# Side-chain fit at a nanobody interface with a PqqD family protein

A binder for this PqqD family protein from Microbacteriaceae has to cover two kinds of surface at once. The site consists of strands rich in aliphatic side chains, bordered by loops that carry both acidic and basic residues. The chemical problem is to bury the nonpolar part without stranding charges or backbone polar groups at its edge.

The target sequence, which may be one domain of the protein, is: MTAEVLPVHHGEPAVPVRRAAALAIVDSDDRLVVLRLDDERCEPHVLRGTAIALWREIDGERSADAIIEALVERFDADFGTVRRDVLACLDTMRRTGLIEREQFGSP

The starting binder is a 117-residue nanobody (VHH): QVQLQESGGGLVQAGGSLRLSCKASGIIIDEYIMTWYRQAPGKERELVALILPDGTTKTVDSVKGRFTISRDNVQNTVYLEMNNLKPEDTAVYYCNALDIFTLEDYWGQGTQVTVSS

Structure prediction before any mutation:
Amino acid sequence: MTAEVLPVHHGEPAVPVRRAAALAIVDSDDRLVVLRLDDERCEPHVLRGTAIALWREIDGERSADAIIEALVERFDADFGTVRRDVLACLDTMRRTGLIEREQFGSP
Amino acid sequence: QVQLQESGGGLVQAGGSLRLSCKASGIIIDEYIMTWYRQAPGKERELVALILPDGTTKTVDSVKGRFTISRDNVQNTVYLEMNNLKPEDTAVYYCNALDIFTLEDYWGQGTQVTVSS
Repeated sequence: MTAEVLPVHHGEPAVPVRRAAALAIVDSDDRLVVLRLDDERCEPHVLRGTAIALWREIDGERSADAIIEALVERFDADFGTVRRDVLACLDTMRRTGLIEREQFGSP
Repeated sequence: QVQLQESGGGLVQAGGSLRLSCKASGIIIDEYIMTWYRQAPGKERELVALILPDGTTKTVDSVKGRFTISRDNVQNTVYLEMNNLKPEDTAVYYCNALDIFTLEDYWGQGTQVTVSS
């Protein structure tokens, strides 16, 4: 019997997921190449596979939960798997500055 | 071999205009992310404007409305049209080409822009 831990809003945002404001993006069949215009190193970031599908759902209006539901419905996929993968991918995007960080206070 | 040659820099009075050119050889510029950077004395190099393979352009807020990036694919040349120049725009301007597949980039040697007050 696996241990069960009930989530209680830990790190799960009710706020919309938003792309960073100053990006340049090259969209190709197998990748997105993303440049942050405010990065003094201007190093490219590459999104592939399911990260591209997630990226295209980020509209600045929907929460992570709403995006997960949309992806589950559109791809007829397992909710638990999609949720885990989306949340991990969003975390990576936040750490690399491709989406806005979660805010728990004033800007 | 890839070469980027900037030209069109010089001394200009505040409020004036210049057009920079970046002539490329060894690449086809509409397959690259073409970017203008600048570096003022004692400051870090900063991005000014870029043009993507599909022709989309982006400009940083500090020069938005004053600078326009463009390209001529026949001449294999990228331009930076600079209007309403300010002393703060004084810098060496560099052209950069980024290969979106290998992620290698190439740099020109730069052209000096000096804006007197």

Residues are numbered sequentially along each chain, not by an antibody scheme. All structures and effects are computed predictions, and none has been measured. Every mutation is in the binder, and each mutant is built on and compared with the best design so far, called the template.

In the starting model, binder Ile33 (CDR1), Leu52 (CDR2) and Ile100 (CDR3) gather around target Val26. Binder Leu47 (framework), Leu50 and Lys58 (both CDR2) meet target Leu37, while binder Leu98 and Leu103 (both CDR3) reach target Pro44.

## 1. Leu52Phe

Leu52Phe is predicted to be strongly deleterious. The original CDR2 leucine rests against target Val26, and with phenylalanine the complex can no longer be modelled reliably. A rigid aromatic ring may be too bulky for this spot on the strand. The starting design remains the template.

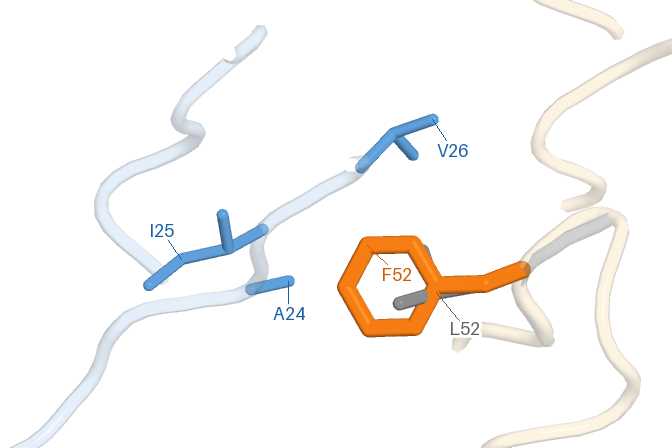
Leu52Phe, overlaid on the template's pose near target Ala24, Ile25 and Val26, with the old side chain gray, the new one orange and target residues blue. These views use one predicted model apiece and draw its polar contacts as dashes; the text goes by what most predictions agree on, which may be fewer bonds.

## 2. Leu52Val and Lys58Arg

Together, Leu52Val and Lys58Arg are predicted to be neutral. Valine preserves the contact with target Val26. Arginine, like lysine, lies along target Leu37, and it adds a hydrogen bond to the backbone of target Leu23. Both mutations may be tolerated, or a gain from one may offset a loss from the other. Neither is retained.

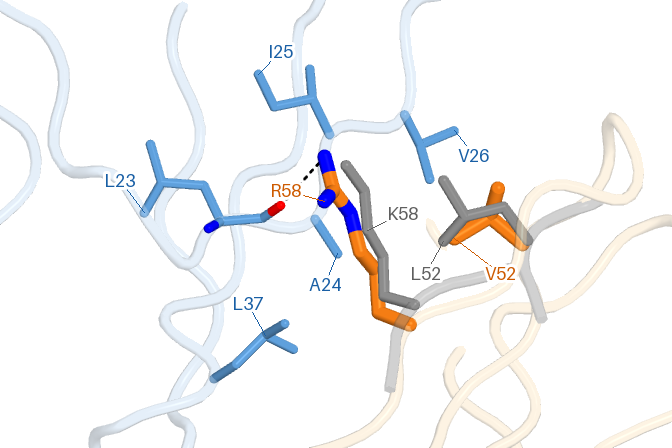
Leu52Val and Lys58Arg with target Leu23, Ala24, Val26 and Leu37.

## 3. Ile100Leu

Predicted affinity falls with Ile100Leu. In the template, this CDR3 isoleucine touches target Val26 and forms a backbone hydrogen bond to target Arg31, whereas the mutant's binding mode is uncertain. The two residues are isomers, which points to shape: branching at the β-carbon may suit the target surface or help to hold the loop in place. Isoleucine stays.

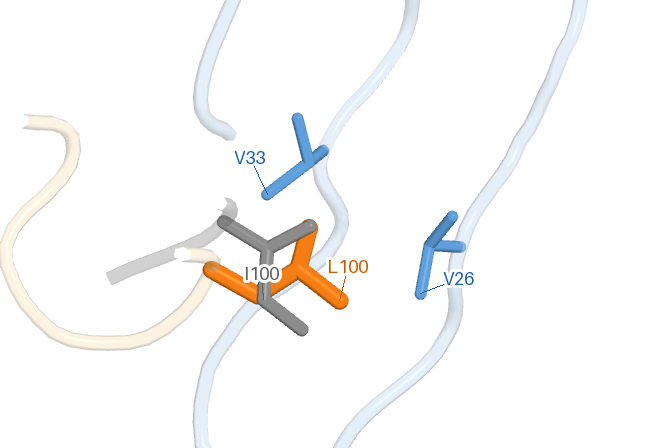
Ile100Leu beside target Val26 and Val33.

## 4. Leu52Ala

The Leu52Ala mutant scores far below the template and is discarded. No dependable model of its complex emerges, but a methyl group probably cannot cover target Val26 as leucine does. Taken with the phenylalanine and valine results, this suggests that position 52 needs an aliphatic side chain of intermediate size.

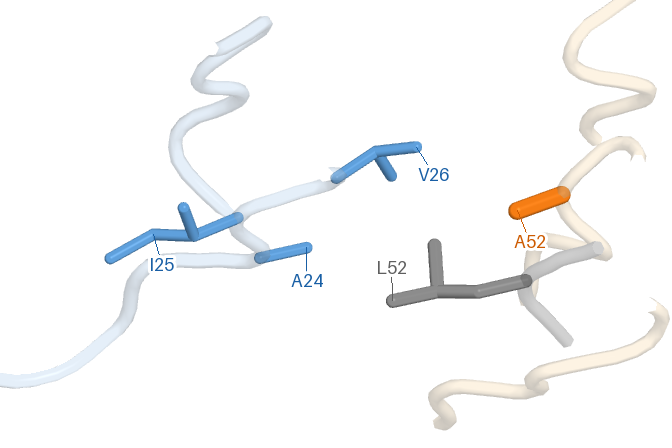
Leu52Ala, overlaid on the template's pose near target Ala24, Ile25 and Val26.

## 5. Ile33Phe and Ile100Met

Combining Ile33Phe with Ile100Met causes a large fall in predicted affinity. Both original isoleucines touch target Val26, and binder Ile33 also reaches target Leu35. The mutant cannot be placed on the target with confidence. Crowding by the ring or the loss of β-branching could be responsible, but the two mutations cannot be separated here, and both are dropped.

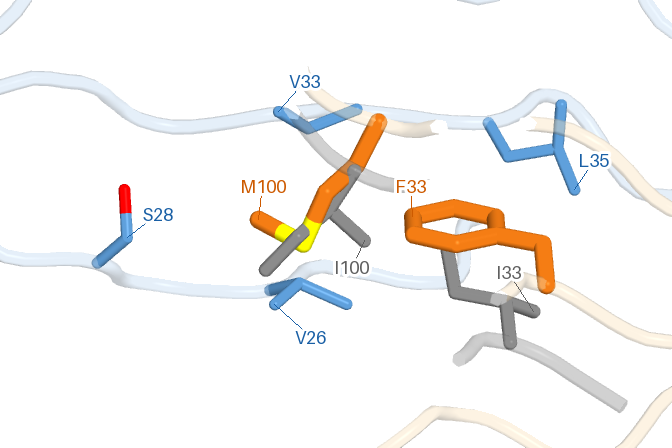
Ile33Phe and Ile100Met with target Val26, Ser28, Val33 and Leu35.

## 6. Pro53Gly and Leu98Ile

The pair Pro53Gly and Leu98Ile is predicted to be highly deleterious. In the template, binder Pro53 only grazes target Val26, while binder Leu98 lies against target Leu35 and Pro44. The mutant's docking is unresolved. Glycine could loosen CDR2 and isoleucine could alter the fit of CDR3, so either may be at fault. The template is unchanged.

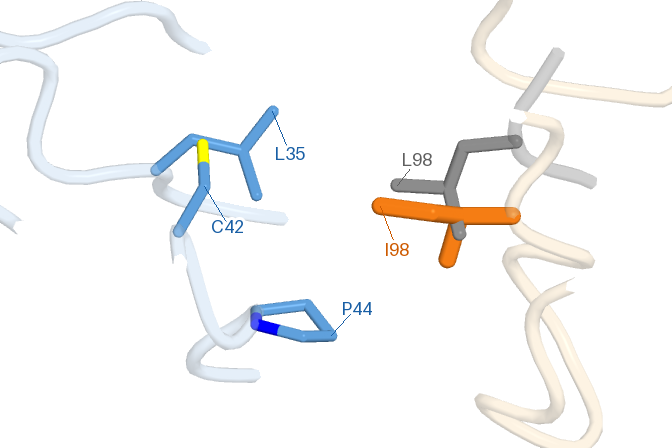
Leu98Ile with target Leu35, Cys42 and Pro44.

## 7. Leu50Val

Leu50Val leaves predicted affinity essentially unchanged. The leucine sits against target Ala24 and Leu37, while the shorter valine only brushes these and target Leu35. Binder Leu47 gains contact with target Leu35 as binder Ile33 and Leu98 lose it, and binder Leu103 leaves target Pro44. The interface seems able to resettle around a smaller residue here, without net benefit, and leucine is kept.

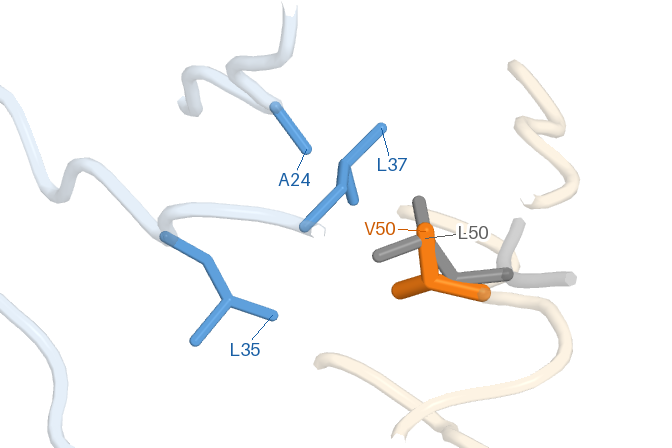
Leu50Val with target Ala24, Leu35 and Leu37.

## 8. Ile33Trp

With Ile33Trp, the design scores far below the template. The CDR1 isoleucine spans target Val26 and Leu35, and no trustworthy arrangement is found for the tryptophan mutant. As in the mutant containing Ile33Phe, an aromatic group may exceed the space available against the strands. The mutation is not kept.

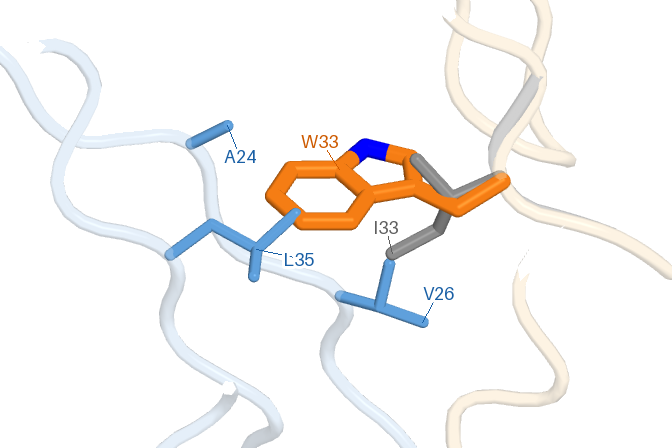
Ile33Trp, overlaid on the template's pose near target Ala24, Val26 and Leu35.

## 9. Ile33Val and Leu103Ile

Ile33Val and Leu103Ile are jointly predicted to be beneficial. Binder Val33 keeps the contact with target Leu35 but gives up target Val26. Binder Ile103 covers target Pro44 and Val46, as leucine did, and binder Leu98 loses target Leu35.

New contacts appear in the framework. Binder Tyr37 hydrogen-bonds to the backbone of target Arg41, while binder Leu47 meets target Cys42 and forms a backbone-to-backbone hydrogen bond with target Glu40. The altered aliphatic shapes may let the nanobody settle more closely against this loop, although neither mutation can be credited alone. The double mutant becomes the template.

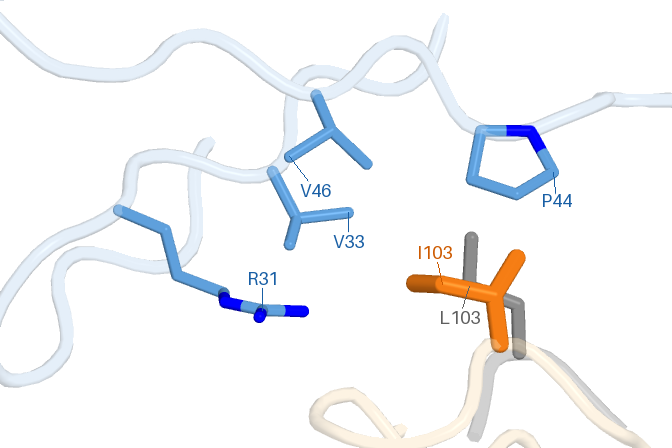
Leu103Ile with target Arg31, Val33, Pro44 and Val46.

## 10. Lys58Tyr

Predicted affinity rises with Lys58Tyr. Lysine touches only target Leu37, whereas tyrosine covers target Ala24 as well. Binder Tyr37 also gains contact with target Cys42, and binder Leu47 with target Glu40. An uncharged ring plausibly suits this nonpolar patch better than a flexible, charged chain does. Tyr58 joins the template.

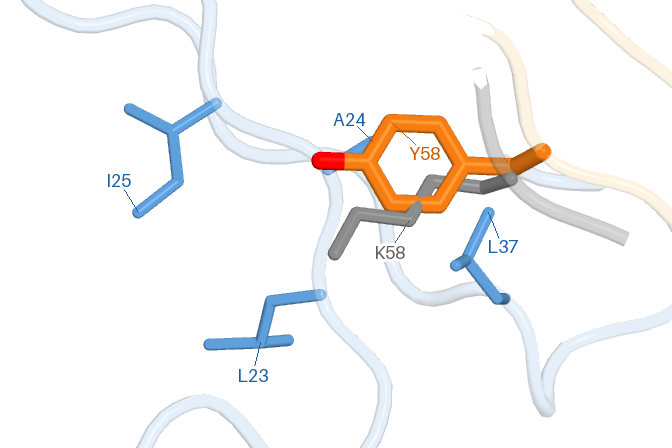
Lys58Tyr with target Leu23, Ala24, Ile25 and Leu37.

## 11. Ile100Leu

On the current template, Ile100Leu is predicted to be strongly deleterious. This time the complex can be interpreted: leucine touches target Val26 and Val33, but the backbone hydrogen bond to target Arg31 is gone. The added nonpolar contact apparently does not make up for that loss, which supports a role for isoleucine in positioning the CDR3 backbone. Ile100 is retained.

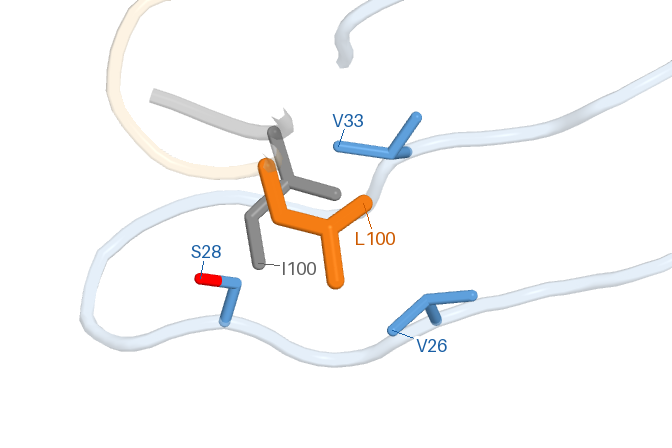
Ile100Leu with target Val26, Ser28 and Val33.

## 12. Ile103Tyr

Ile103Tyr lowers predicted affinity sharply. Tyrosine keeps the contact with target Val46 and hydrogen-bonds to target Arg31, but it leaves target Pro44. In the framework, binder Tyr37 and Leu47 lose their hydrogen bonds to the backbone of target Arg41 and Glu40, and Leu47 parts from target Leu37. Binder Glu44 also comes close to the like charge of target Glu40. The larger residue seems to shift the whole binder, at a cost that its own hydrogen bond cannot repay. The template stands.

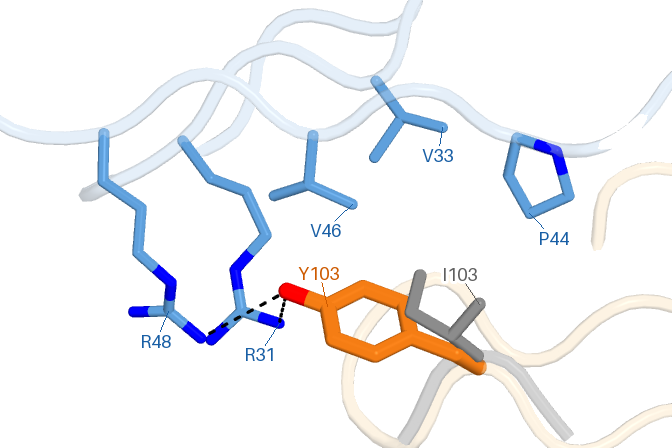
Ile103Tyr with target Arg31, Val33, Pro44, Val46 and Arg48.

## 13. Tyr58His

Tyr58His is predicted to be neutral. Histidine lies against target Ala24 and Leu37 just as tyrosine does, which suggests that coverage of the patch matters more than the phenolic hydroxyl. Tyrosine stays in the template.

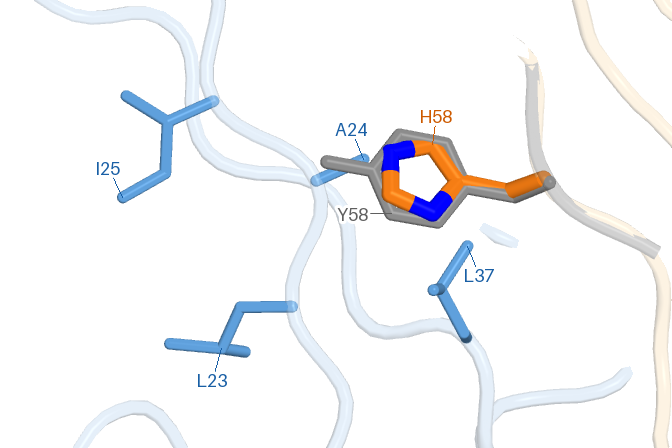
Tyr58His with target Leu23, Ala24, Ile25 and Leu37.

## 14. Ile103Ala

A large drop in predicted affinity follows Ile103Ala. Isoleucine bridges target Pro44 and Val46, and the alanine mutant has no well-defined position on the target. Alanine is probably too short to fill this space and tyrosine too large, while leucine and isoleucine both fit. Ile103 remains.

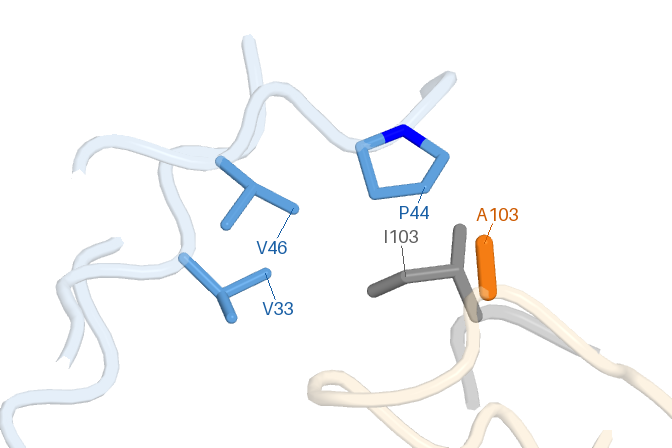
Ile103Ala, overlaid on the template's pose near target Val33, Pro44 and Val46.

## 15. Asp105Arg

The Asp105Arg mutant scores above the template. The CDR3 aspartate makes no persistent contact with the target, whereas arginine reaches the backbone of target Cys42 and hydrogen-bonds to it. Its length and donor groups probably allow it to use a carbonyl that aspartate cannot. Reversing the charge near target Asp39 and Glu40 may also help, though no salt bridge is modelled. Arg105 is carried forward.

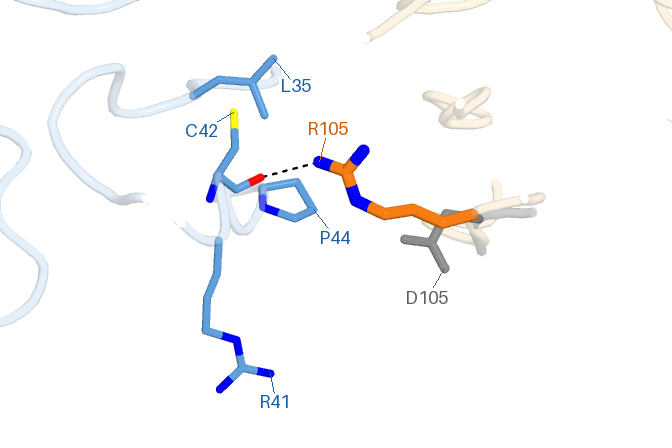
Asp105Arg with target Leu35, Arg41, Cys42 and Pro44.

## 16. Ile100Trp

Ile100Trp is predicted to be deleterious. The indole spreads over target Val26, Ser28, Arg31 and Val33, yet the backbone hydrogen bond to Arg31 disappears and binder Pro53 loses target Val26. As with leucine, broader side-chain contact seems to come at the expense of loop placement. The template keeps isoleucine.

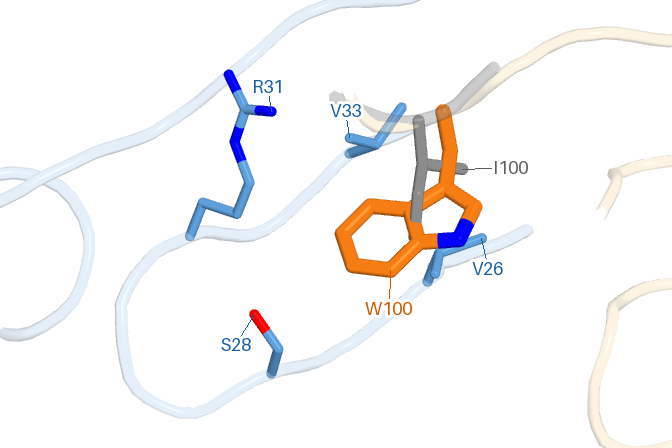
Ile100Trp with target Val26, Ser28, Arg31 and Val33.

## 17. Tyr58Trp and Leu98Met

Carrying both Tyr58Trp and Leu98Met, this mutant scores far below the template. Tryptophan retains target Leu37 but loses target Ala24, while methionine keeps target Pro44 and adds target Leu35. Binder Tyr37 no longer rests against target Arg41, and binder Leu47 loses both its nonpolar contact and its backbone hydrogen bond with target Glu40. Either new side chain could be pushing the framework off this loop. Neither is adopted.

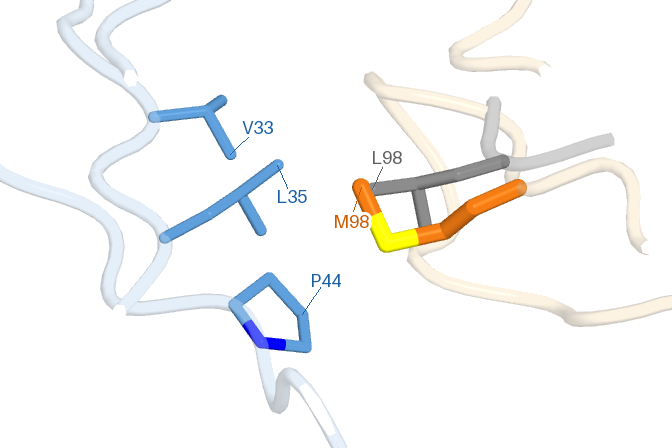
Leu98Met with target Val33, Leu35 and Pro44.

## 18. Tyr58Leu

Predicted affinity holds steady with Tyr58Leu. Leucine covers the same target residues, Ala24 and Leu37, and binder Leu50 gains contact with Ala24. Aromaticity therefore appears unnecessary at position 58, provided that the patch is covered. Tyrosine is kept.

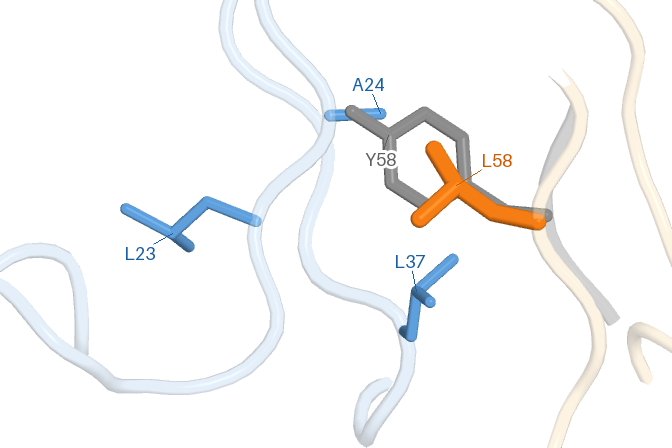
Tyr58Leu with target Leu23, Ala24 and Leu37.

## The final design

The best design overall is the template from mutant 15, which carries Ile33Val, Lys58Tyr, Leu103Ile and Asp105Arg. Its predicted affinity is far above that of the starting nanobody, and its interface is modelled with confidence.

Its sequence is: QVQLQESGGGLVQAGGSLRLSCKASGIIIDEYVMTWYRQAPGKERELVALILPDGTTYTVDSVKGRFTISRDNVQNTVYLEMNNLKPEDTAVYYCNALDIFTIERYWGQGTQVTVSS

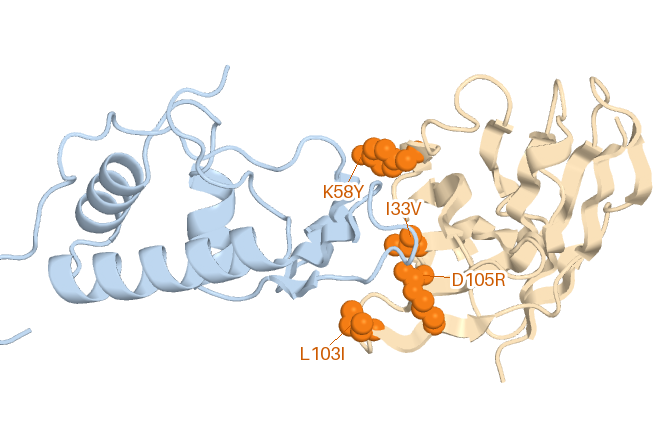
The final complex, with the target pale blue, the binder pale orange and the side chains that differ from the start shown as orange spheres.

## What this target wants from a binder

The predictions favor closely fitted aliphatic side chains over the target's strands. Around target Val26, this means leucine or perhaps valine at binder position 52, and isoleucine at 100, where the backbone of binder Ile100 and Phe101 hydrogen-bonds to target Arg31. Target Leu35 is suited by valine or isoleucine at binder position 33, and target Pro44 and Val46 by isoleucine or leucine at 103, with the valine and isoleucine pairing preferred. Binder Pro53 and Leu98 are reasonably left alone, although each was changed only alongside another mutation.

There is more latitude over target Ala24 and Leu37. Tyrosine, histidine and leucine do about equally well at binder position 58, where tyrosine is favored over lysine, and position 50 accepts leucine or valine.

At the target loop from Glu40 to Cys42, the predictions favor hydrogen bonds to the backbone, supplied by binder Tyr37, the main chain of Leu47 and Arg105. Binder Glu46 lies near target Glu40 in the final model, a possible repulsion that remains untested.

The models disfavor aromatic residues at binder positions 33, 52, 100 and 103, alanine at 52 and 103, and even the isomeric leucine at 100. Extra side-chain contact is not expected to help when it costs the backbone hydrogen bonds at the edges of the site.